# Antibody edits against Cullin-associated NEDD8-dissociated protein 1

The target is Cullin-associated NEDD8-dissociated protein 1, represented by this sequence: MASVSYQIANLLEKMTSTDKDFRFMATNDLMSELQKDNIKLDDDSERKVVKMLLKLLEDKNGEVQNLAVKWYTYI

Starting antibody Fv, with heavy (H:) and light (L:) chains each numbered sequentially: VH: EVQLVESGGGLVQPGGSLRLSCAASGFTVRDYPIHWVRQAPGKGLEWVGLIRAVIGNTIYDPKFQDRATISADNSKNTAYLQMNSLRAEDTAVYYCARISLFGLAYWGQGTLVTVSS VL: DIQMTQSPSSLSASVGDRVTITCRASRDISKYLNWYQQKPGKAPKVLIYYASKLQEGVPSRFSGSGSGTDYTLTISSLQPEDFATYYCLQIKSAPPTFGQGTKVEIK

Structure prediction before any mutation:
Amino acid sequence: MASVSYQIANLLEKMTSTDKDFRFMATNDLMSELQKDNIKLDDDSERKVVKMLLKLLEDKNGEVQNLAVKWYTYI
Amino acid sequence: EVQLVESGGGLVQPGGSLRLSCAASGFTVRDYPIHWVRQAPGKGLEWVGLIRAVIGNTIYDPKFQDRATISADNSKNTAYLQMNSLRAEDTAVYYCARISLFGLAYWGQGTLVTVSS
Amino acid sequence: DIQMTQSPSSLSASVGDRVTITCRASRDISKYLNWYQQKPGKAPKVLIYYASKLQEGVPSRFSGSGSGTDYTLTISSLQPEDFATYYCLQIKSAPPTFGQGTKVEIK
Repeated sequence: MASVSYQIANLLEKMTSTDKDFRFMATNDLMSELQKDNIKLDDDSERKVVKMLLKLLEDKNGEVQNLAVKWYTYI
Repeated sequence: EVQLVESGGGLVQPGGSLRLSCAASGFTVRDYPIHWVRQAPGKGLEWVGLIRAVIGNTIYDPKFQDRATISADNSKNTAYLQMNSLRAEDTAVYYCARISLFGLAYWGQGTLVTVSS
Repeated sequence: DIQMTQSPSSLSASVGDRVTITCRASRDISKYLNWYQQKPGKAPKVLIYYASKLQEGVPSRFSGSGSGTDYTLTISSLQPEDFATYYCLQIKSAPPTFGQGTKVEIK
């Protein structure tokens, strides 16, 4: 199994895709990963997740924006 | 290193007002929900409210809605709790905290507010 | 508001005992629950977040479990430094609400 940092980094990279559907899917996949019982974030990984969600609050696609707001208010 | 430091506590007369500060270091106050929690002497923890500055969102426990205001000043990396119309039952240690579902929780040391004649 | 009912309100136990503390939510909180330990005169310290995830630096004798409305904090082998008051906090919906606390006393 890949490390938590590697799994998180891979999803964060996909959230920067130029394709809005990839950004949307990667955001959902990240939140699904974070809900798994065996996943623990270190401080560095949490910081990166928060920064990416903040970036997506200003996404040019409205569905990605709405998803980012949903997840930010849950964390 | 993430730190939260409360200040502004002290002795206040009934009916008075007080503004508490929560100075943060190691992170940006705008980016994370900042919570205020209090604890009366010998009592349990009681949530007061939160601010999510980046989205302009403040939420209060209804019992404080009329007399509490939470704000943030990004240039000072500080959150504030303003309490008005204070009563003896508002005597408590007031904490600020960064609480996150998927991350670490950080609490300040607390600042004591005493409401007494 | 989601009410959190924590039990027991206090308990006494011996070093080495298994201790179980429960929180029940008035409706589903989907594991949005943290456990805190507070020693006299100190700020609360997070032990468990998201119902079951152990905070860094917290001894492995602490564990959390549960889903839906029912959640449990377990101390597998109680140590002298574990006498404290324990609180749950739900963060599923506003306002976040604490349980009443459980005071753990060592015999």

All structures and effects described here are predicted, and none is measured.

## 1. H:Arg98Tyr

What happens when tyrosine replaces this CDR-H3 arginine?

Predicted binding is reduced, so the starting design remains the incumbent. H:Arg98 forms salt bridges with target Asp43 and Glu46, which a neutral tyrosine cannot do. Lost charge pairing is the likely cause, although the variant cannot be placed reliably on the target.

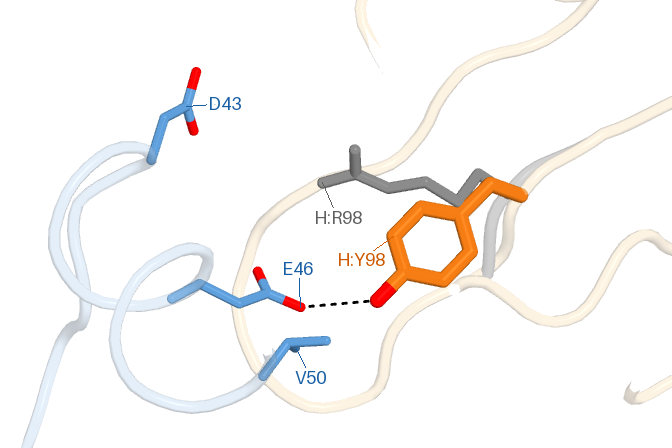
H:Arg98Tyr beside target Asp43, Glu46 and Val50, with the old side chain gray, the new one orange and target residues blue. Dashes in these pictures mark polar contacts in a single prediction; only those that persist from model to model count as bonds in the text.

## 2. H:Phe102Tyr, H:Tyr106Phe and L:Leu54Tyr

How do these aromatic edits in CDR-H3 and CDR-L2 fare?

The variant is predicted to bind more weakly. In the incumbent, H:Phe102 rests against target Leu34, Gln35 and Ile75, H:Tyr106 hydrogen-bonds to target Asp43, and L:Leu54 grazes target Lys40. The new geometry is uncertain. Adding a hydroxyl in greasy surroundings and removing one beside an acid could both be costly.

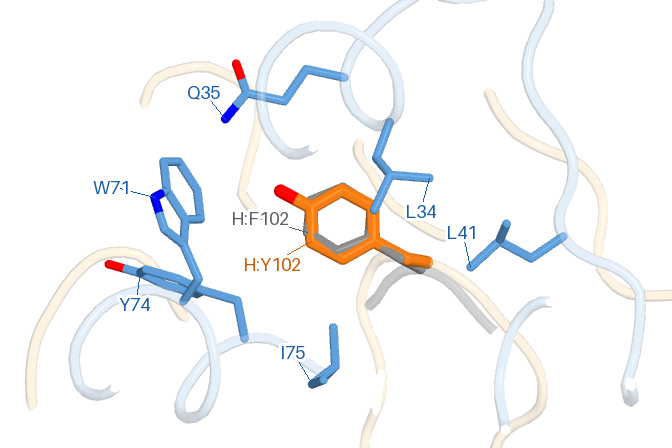
H:Phe102Tyr among target Leu34, Gln35, Leu41, Trp71, Tyr74 and Ile75.

## 3. L:Ile91Leu

Does moving a side-chain branch in CDR-L3 matter?

Predicted binding is improved, and this variant becomes the incumbent. Neither residue keeps a steady contact with the target at this stage, so the contacts do not explain the gain.

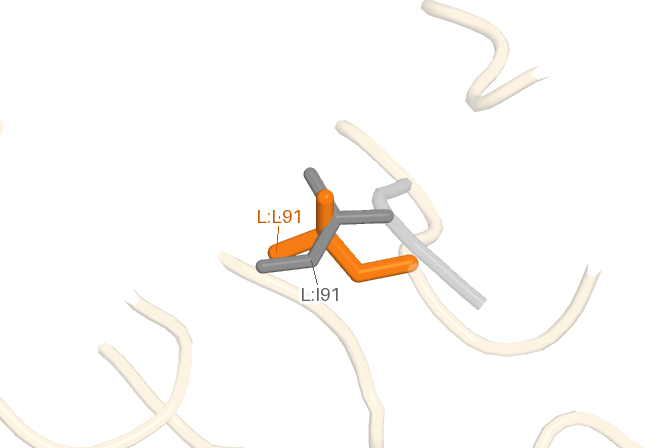
L:Ile91Leu, with no target residue near enough to draw.

## 4. H:Asn57Arg, H:Leu104Arg and H:Ala105Asp

What comes of adding charges to CDR-H2 and CDR-H3?

Together, the edits are predicted to impair binding. H:Leu104 lies against target Asp43 and hydrogen-bonds through its backbone to target Glu46, whereas H:Arg104 only brushes that glutamate. H:Ser100 also loses its bond to it, while H:Leu101 gains packing with target Tyr74. Positions H:57 and H:105 make no steady contact before or after. A looser hold on the acidic patch may explain the result.

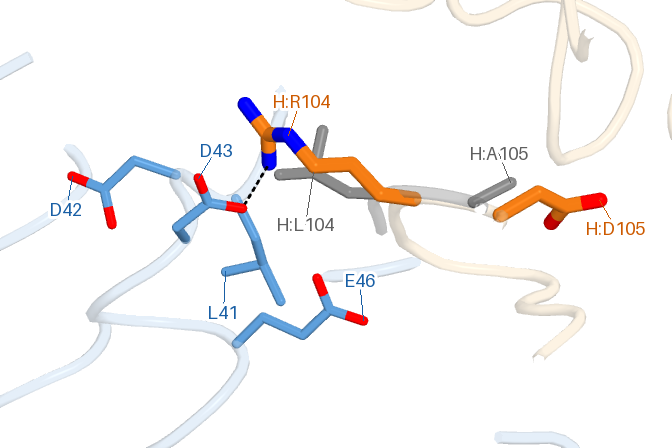
H:Leu104Arg and H:Ala105Asp near target Leu41, Asp42, Asp43 and Glu46.

## 5. H:Gly103Tyr

What does a large ring do in place of this CDR-H3 glycine?

It reduces predicted binding. Glycine scarcely reaches target Glu46, while tyrosine packs against Glu46, Val50 and Ile75. However, H:Ser100 loses its hydrogen bond to target Glu46, and H:Leu104 its packing with target Asp43. The ring seems to gain contact by unsettling its neighbors.

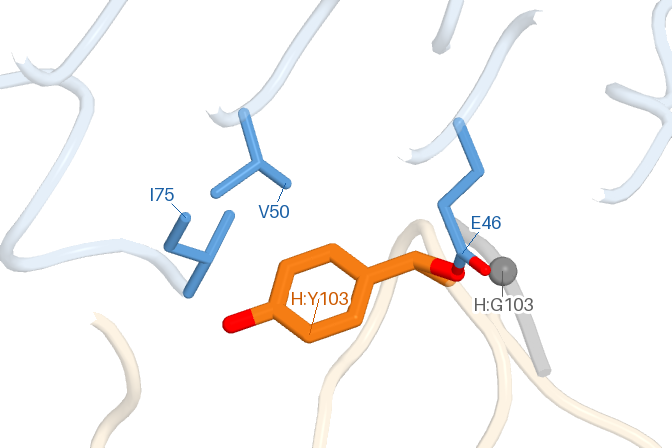
H:Gly103Tyr with target Glu46, Val50 and Ile75.

## 6. L:Tyr32Phe, L:Leu54Tyr and L:Lys92His

How does an edit in each light-chain CDR affect the design?

Weaker binding is predicted. L:Phe32 preserves the packing against target Tyr74, and L:His92 skims that ring just as lysine does. The backbone hydrogen bond from L:Leu54 to target Lys40 gives way to a glancing contact. That loss is a plausible cause, though the edit is not tested alone.

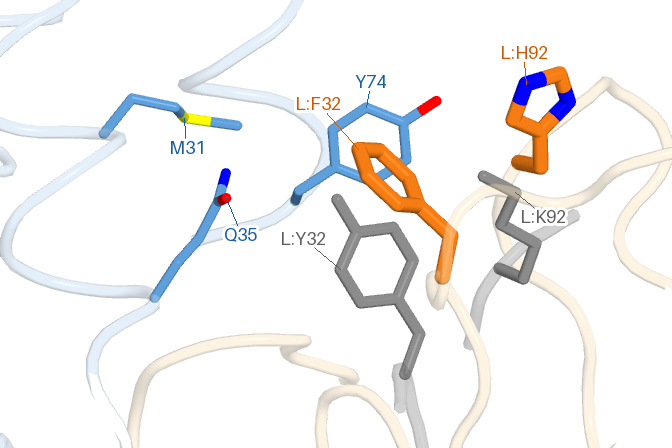
L:Tyr32Phe and L:Lys92His with target Met31, Gln35 and Tyr74.

## 7. H:Arg52Leu

What follows when this CDR-H2 arginine becomes leucine?

Predicted binding is reduced. Arginine lies against target Tyr72 and Thr73 and hydrogen-bonds to the latter's backbone; leucine keeps only the Tyr72 contact. H:Tyr32 and H:Pro33 gain packing, but H:Ser100 and H:Leu104 lose their hydrogen bonds to target Glu46. Here, the added packing apparently fails to repay the lost polar contacts.

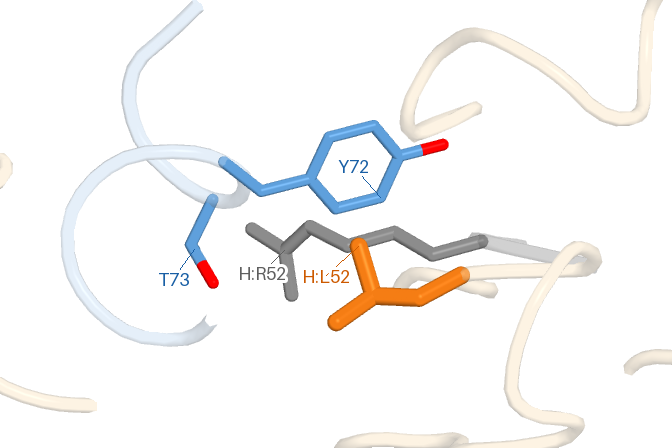
H:Arg52Leu beside target Tyr72 and Thr73.

## 8. H:Asn57Arg

How does this CDR-H2 edit fare alone?

It is predicted to impair binding. Neither asparagine nor arginine engages the target steadily, so the contacts offer no explanation.

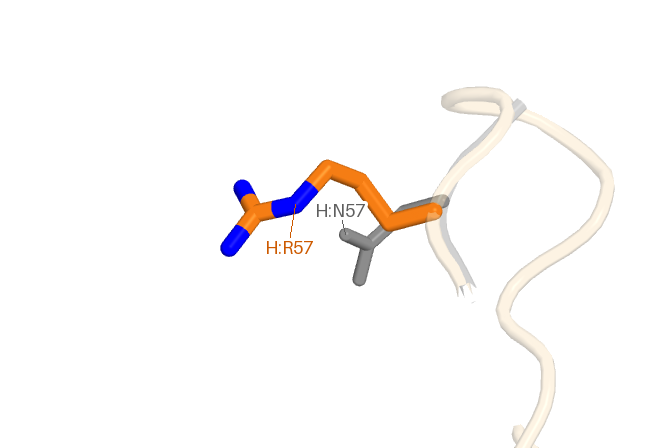
H:Asn57Arg, with no target residue within drawing range.

## 9. H:Pro33Glu, H:Ser100Gln and L:Lys53Val

What is the effect of editing CDR-H1, CDR-H3 and CDR-L2 together?

Predicted binding is greatly reduced, and no dependable complex emerges. In the incumbent, L:Lys53 hydrogen-bonds to the backbone of target Leu34, Lys36 and Ile39, which valine's side chain cannot do. H:Ser100 bonds to target Glu46, and H:Pro33 lightly touches target Tyr72 and Ile75. Losing the lysine's amine probably hurts, but any of the edits could contribute.

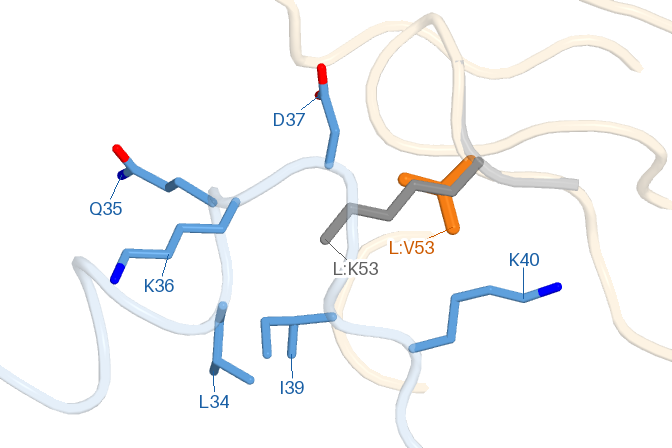
L:Lys53Val overlaid on the incumbent's pose, near target Leu34, Lys36, Asp37 and Ile39.

## 10. H:Arg52Lys, H:Ser100Pro and L:Tyr49Phe

How do these heavy-chain loop edits combine with a light-chain framework edit?

The variant is predicted to bind far more weakly, and its placement is unresolved. In the incumbent, H:Arg52 bonds to the backbone of target Thr73, H:Ser100 bonds to target Glu46, and L:Tyr49 grazes target Lys40 and Leu41. Proline removes a hydroxyl and may distort CDR-H3, while lysine may not reproduce arginine's bonding geometry. Their effects cannot be separated.

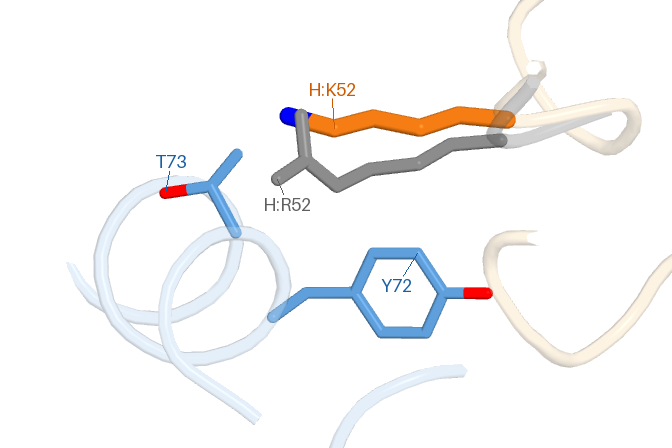
H:Arg52Lys overlaid on the incumbent's pose, beside target Tyr72 and Thr73.

## 11. H:Arg52Leu, H:Leu104Arg and H:Ala105Asp

What happens when these previously tried edits are combined?

Predicted binding is improved, making this the incumbent. H:Arg104 now forms salt bridges with target Asp43 and Glu46 and hydrogen-bonds to the backbone of target Leu41. H:Leu52 rests on target Tyr72, and H:Asp105 has no steady contact. H:Tyr32 replaces H:Ser100 in bonding to target Glu46, while H:Val54 and L:Tyr32 lose packing with target Leu57 and Tyr74, respectively.

Given variants 4 and 7, the edits appear interdependent: leucine at H:52 may let the antibody settle where H:Arg104 reaches the acids.

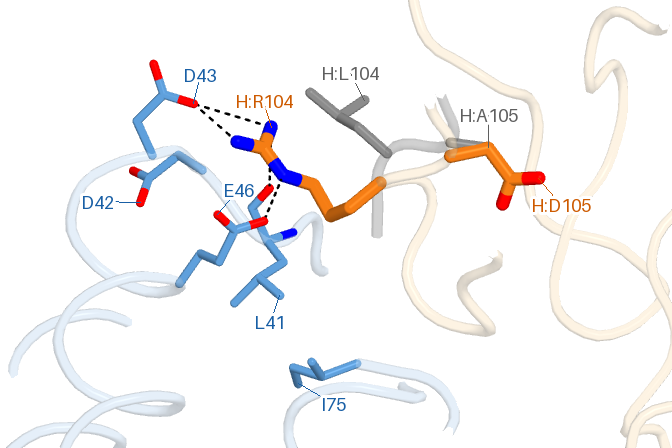
H:Leu104Arg and H:Ala105Asp near target Leu41, Asp43 and Glu46, with the previous binder overlaid on the new pose.

## 12. H:Phe102Tyr

What does a single added hydroxyl do to this CDR-H3 ring?

It sharply reduces predicted binding. H:Phe102 now nestles among target Leu34, Leu41, Trp71, Tyr74 and Ile75. The variant has no trustworthy bound model, but this largely hydrophobic pocket probably lacks either room or a bonding partner for the hydroxyl, consistent with variant 2.

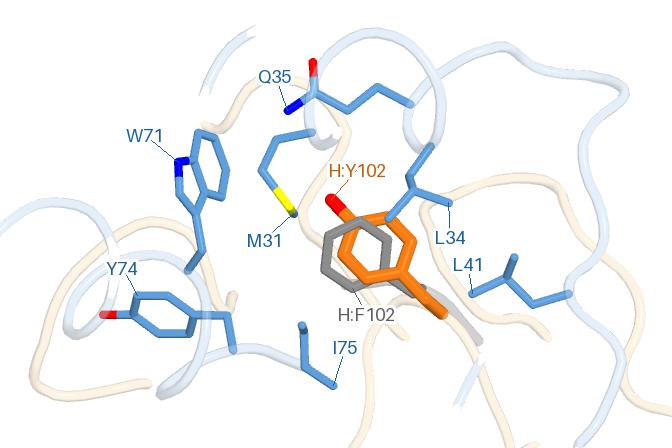
H:Phe102Tyr amid target Met31, Leu34, Leu41, Trp71, Tyr74 and Ile75.

## 13. H:Arg98Trp, H:Arg104Trp and L:Glu56Trp

How does tryptophan fare at these charged CDR-H3 and CDR-L2 positions?

Much weaker binding is predicted, with no reliable arrangement on the target. The incumbent's salt bridges join H:Arg98 to target Glu46, H:Arg104 to target Asp43 and Glu46, and L:Glu56 to target Lys40. Bulky neutral rings cannot supply these pairings and may crowd the interface, though each edit's share is unknown.

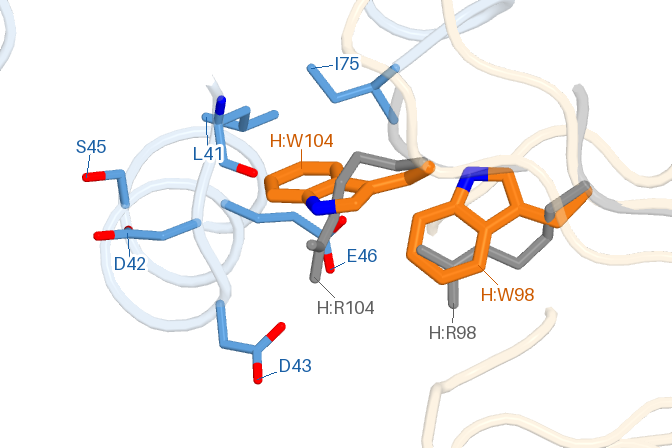
H:Arg104Trp and H:Arg98Trp overlaid on the incumbent's pose, near target Leu41, Asp43 and Glu46.

## 14. H:Asn57Arg

What does this CDR-H2 edit do in the present incumbent?

The variant is predicted to bind more tightly and becomes the incumbent. Asparagine has no steady target contact, while arginine just reaches target Val69, too faint a touch to explain much. The contrast with variant 8 suggests that the edit's value depends on the surrounding design.

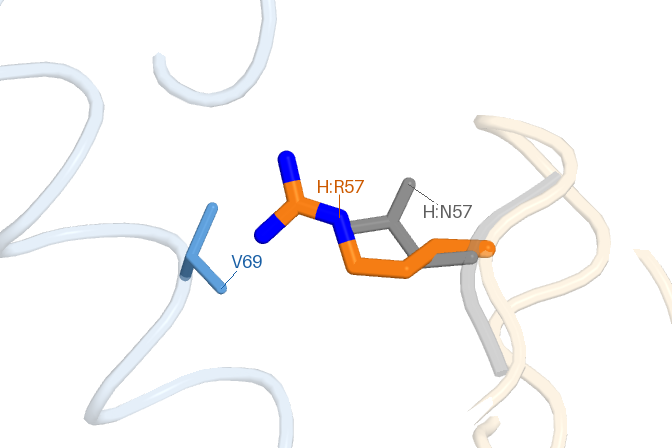
H:Asn57Arg near target Val69.

## 15. H:Asp31Ser, H:Arg98Tyr and L:Lys53Val

What follows from neutralizing these charges in CDR-H1, CDR-H3 and CDR-L2?

The edits are predicted to impair binding severely, leaving the bound geometry uncertain. H:Asp31 lies against target Leu54, and its backbone bonds to target Tyr72, a bond serine could in principle keep. Likelier causes are losing the H:Arg98 salt bridge to target Glu46 and the L:Lys53 bonds to the target backbone, echoing variants 1 and 9.

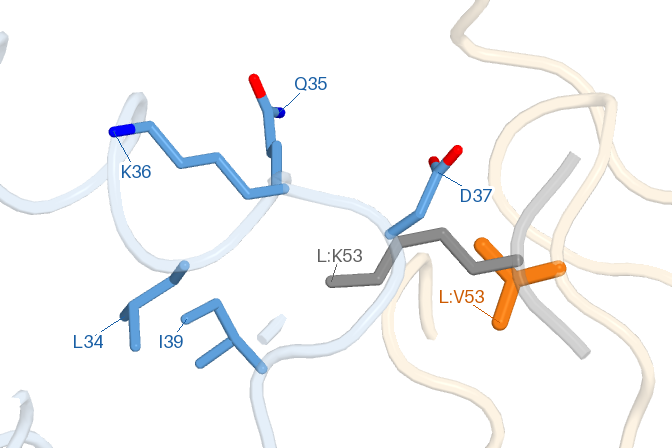
L:Lys53Val with target Leu34, Gln35, Lys36, Asp37 and Ile39.

## 16. L:Leu91Glu

How does an acid fare at this CDR-L3 position?

Predicted binding is greatly reduced. In this incumbent, L:Leu91 packs against target Tyr74. The variant cannot be positioned with confidence, but burying a carboxylate against that ring would plausibly cost both hydration and hydrophobic contact.

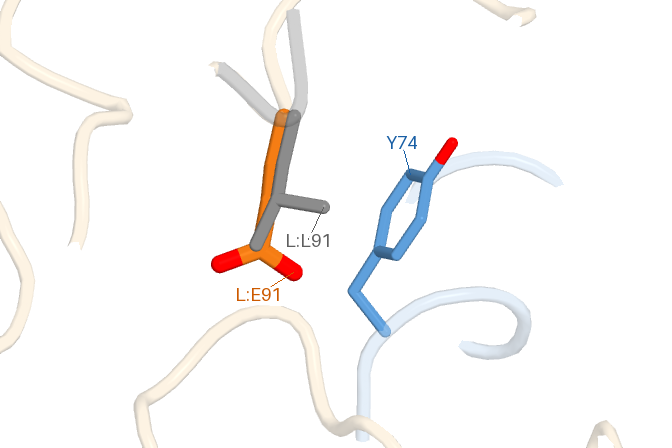
L:Leu91Glu overlaid on the incumbent's pose, beside target Tyr74.

## The overall best design

Variant 14 is the best and is predicted to bind far more tightly than the start. It carries H:Arg52Leu, H:Asn57Arg, H:Leu104Arg, H:Ala105Asp and L:Ile91Leu, and its interface is modelled with confidence.

Its sequence: VH: EVQLVESGGGLVQPGGSLRLSCAASGFTVRDYPIHWVRQAPGKGLEWVGLILAVIGRTIYDPKFQDRATISADNSKNTAYLQMNSLRAEDTAVYYCARISLFGRDYWGQGTLVTVSS VL: DIQMTQSPSSLSASVGDRVTITCRASRDISKYLNWYQQKPGKAPKVLIYYASKLQEGVPSRFSGSGSGTDYTLTISSLQPEDFATYYCLQLKSAPPTFGQGTKVEIK

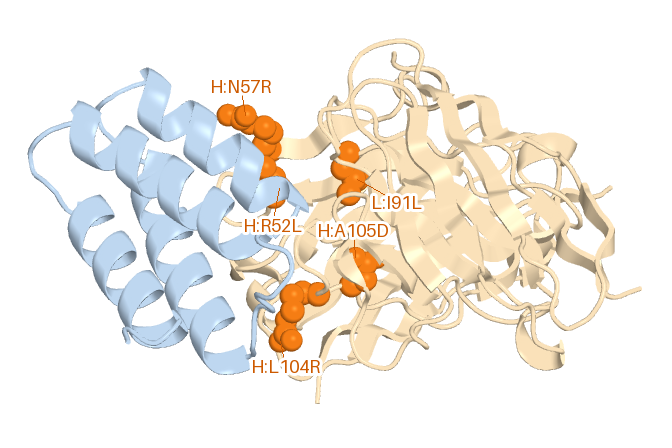
The whole final complex, with the target pale blue, the binder pale orange and side chains that differ from the start as orange spheres.

## What this target wants from a binder

The predictions favor a hydrophobic center: phenylalanine at H:102 in the pocket of target Met31, Leu34, Leu41, Trp71, Tyr74 and Ile75, and leucine at L:91 against target Tyr74. Nearby, H:Pro33, H:Leu52 and H:Val54 cover target Tyr72 with nonpolar side chains.

Around this center, they favor positive hydrogen-bond donors. Arginines at H:98 and H:104 meet the acidic patch of target Asp43 and Glu46. Lysine at L:53, though never edited alone, appears to anchor the backbone of target Leu34, Lys36 and Ile39. H:Leu52, H:Arg104 and H:Asp105 are favored as a set, with H:Arg57 favored once that set is present.

The predictions argue against a hydroxyl on the H:102 ring, an acid at L:91, a bulky ring replacing H:Gly103, and aromatic replacements for the arginines facing the acidic patch.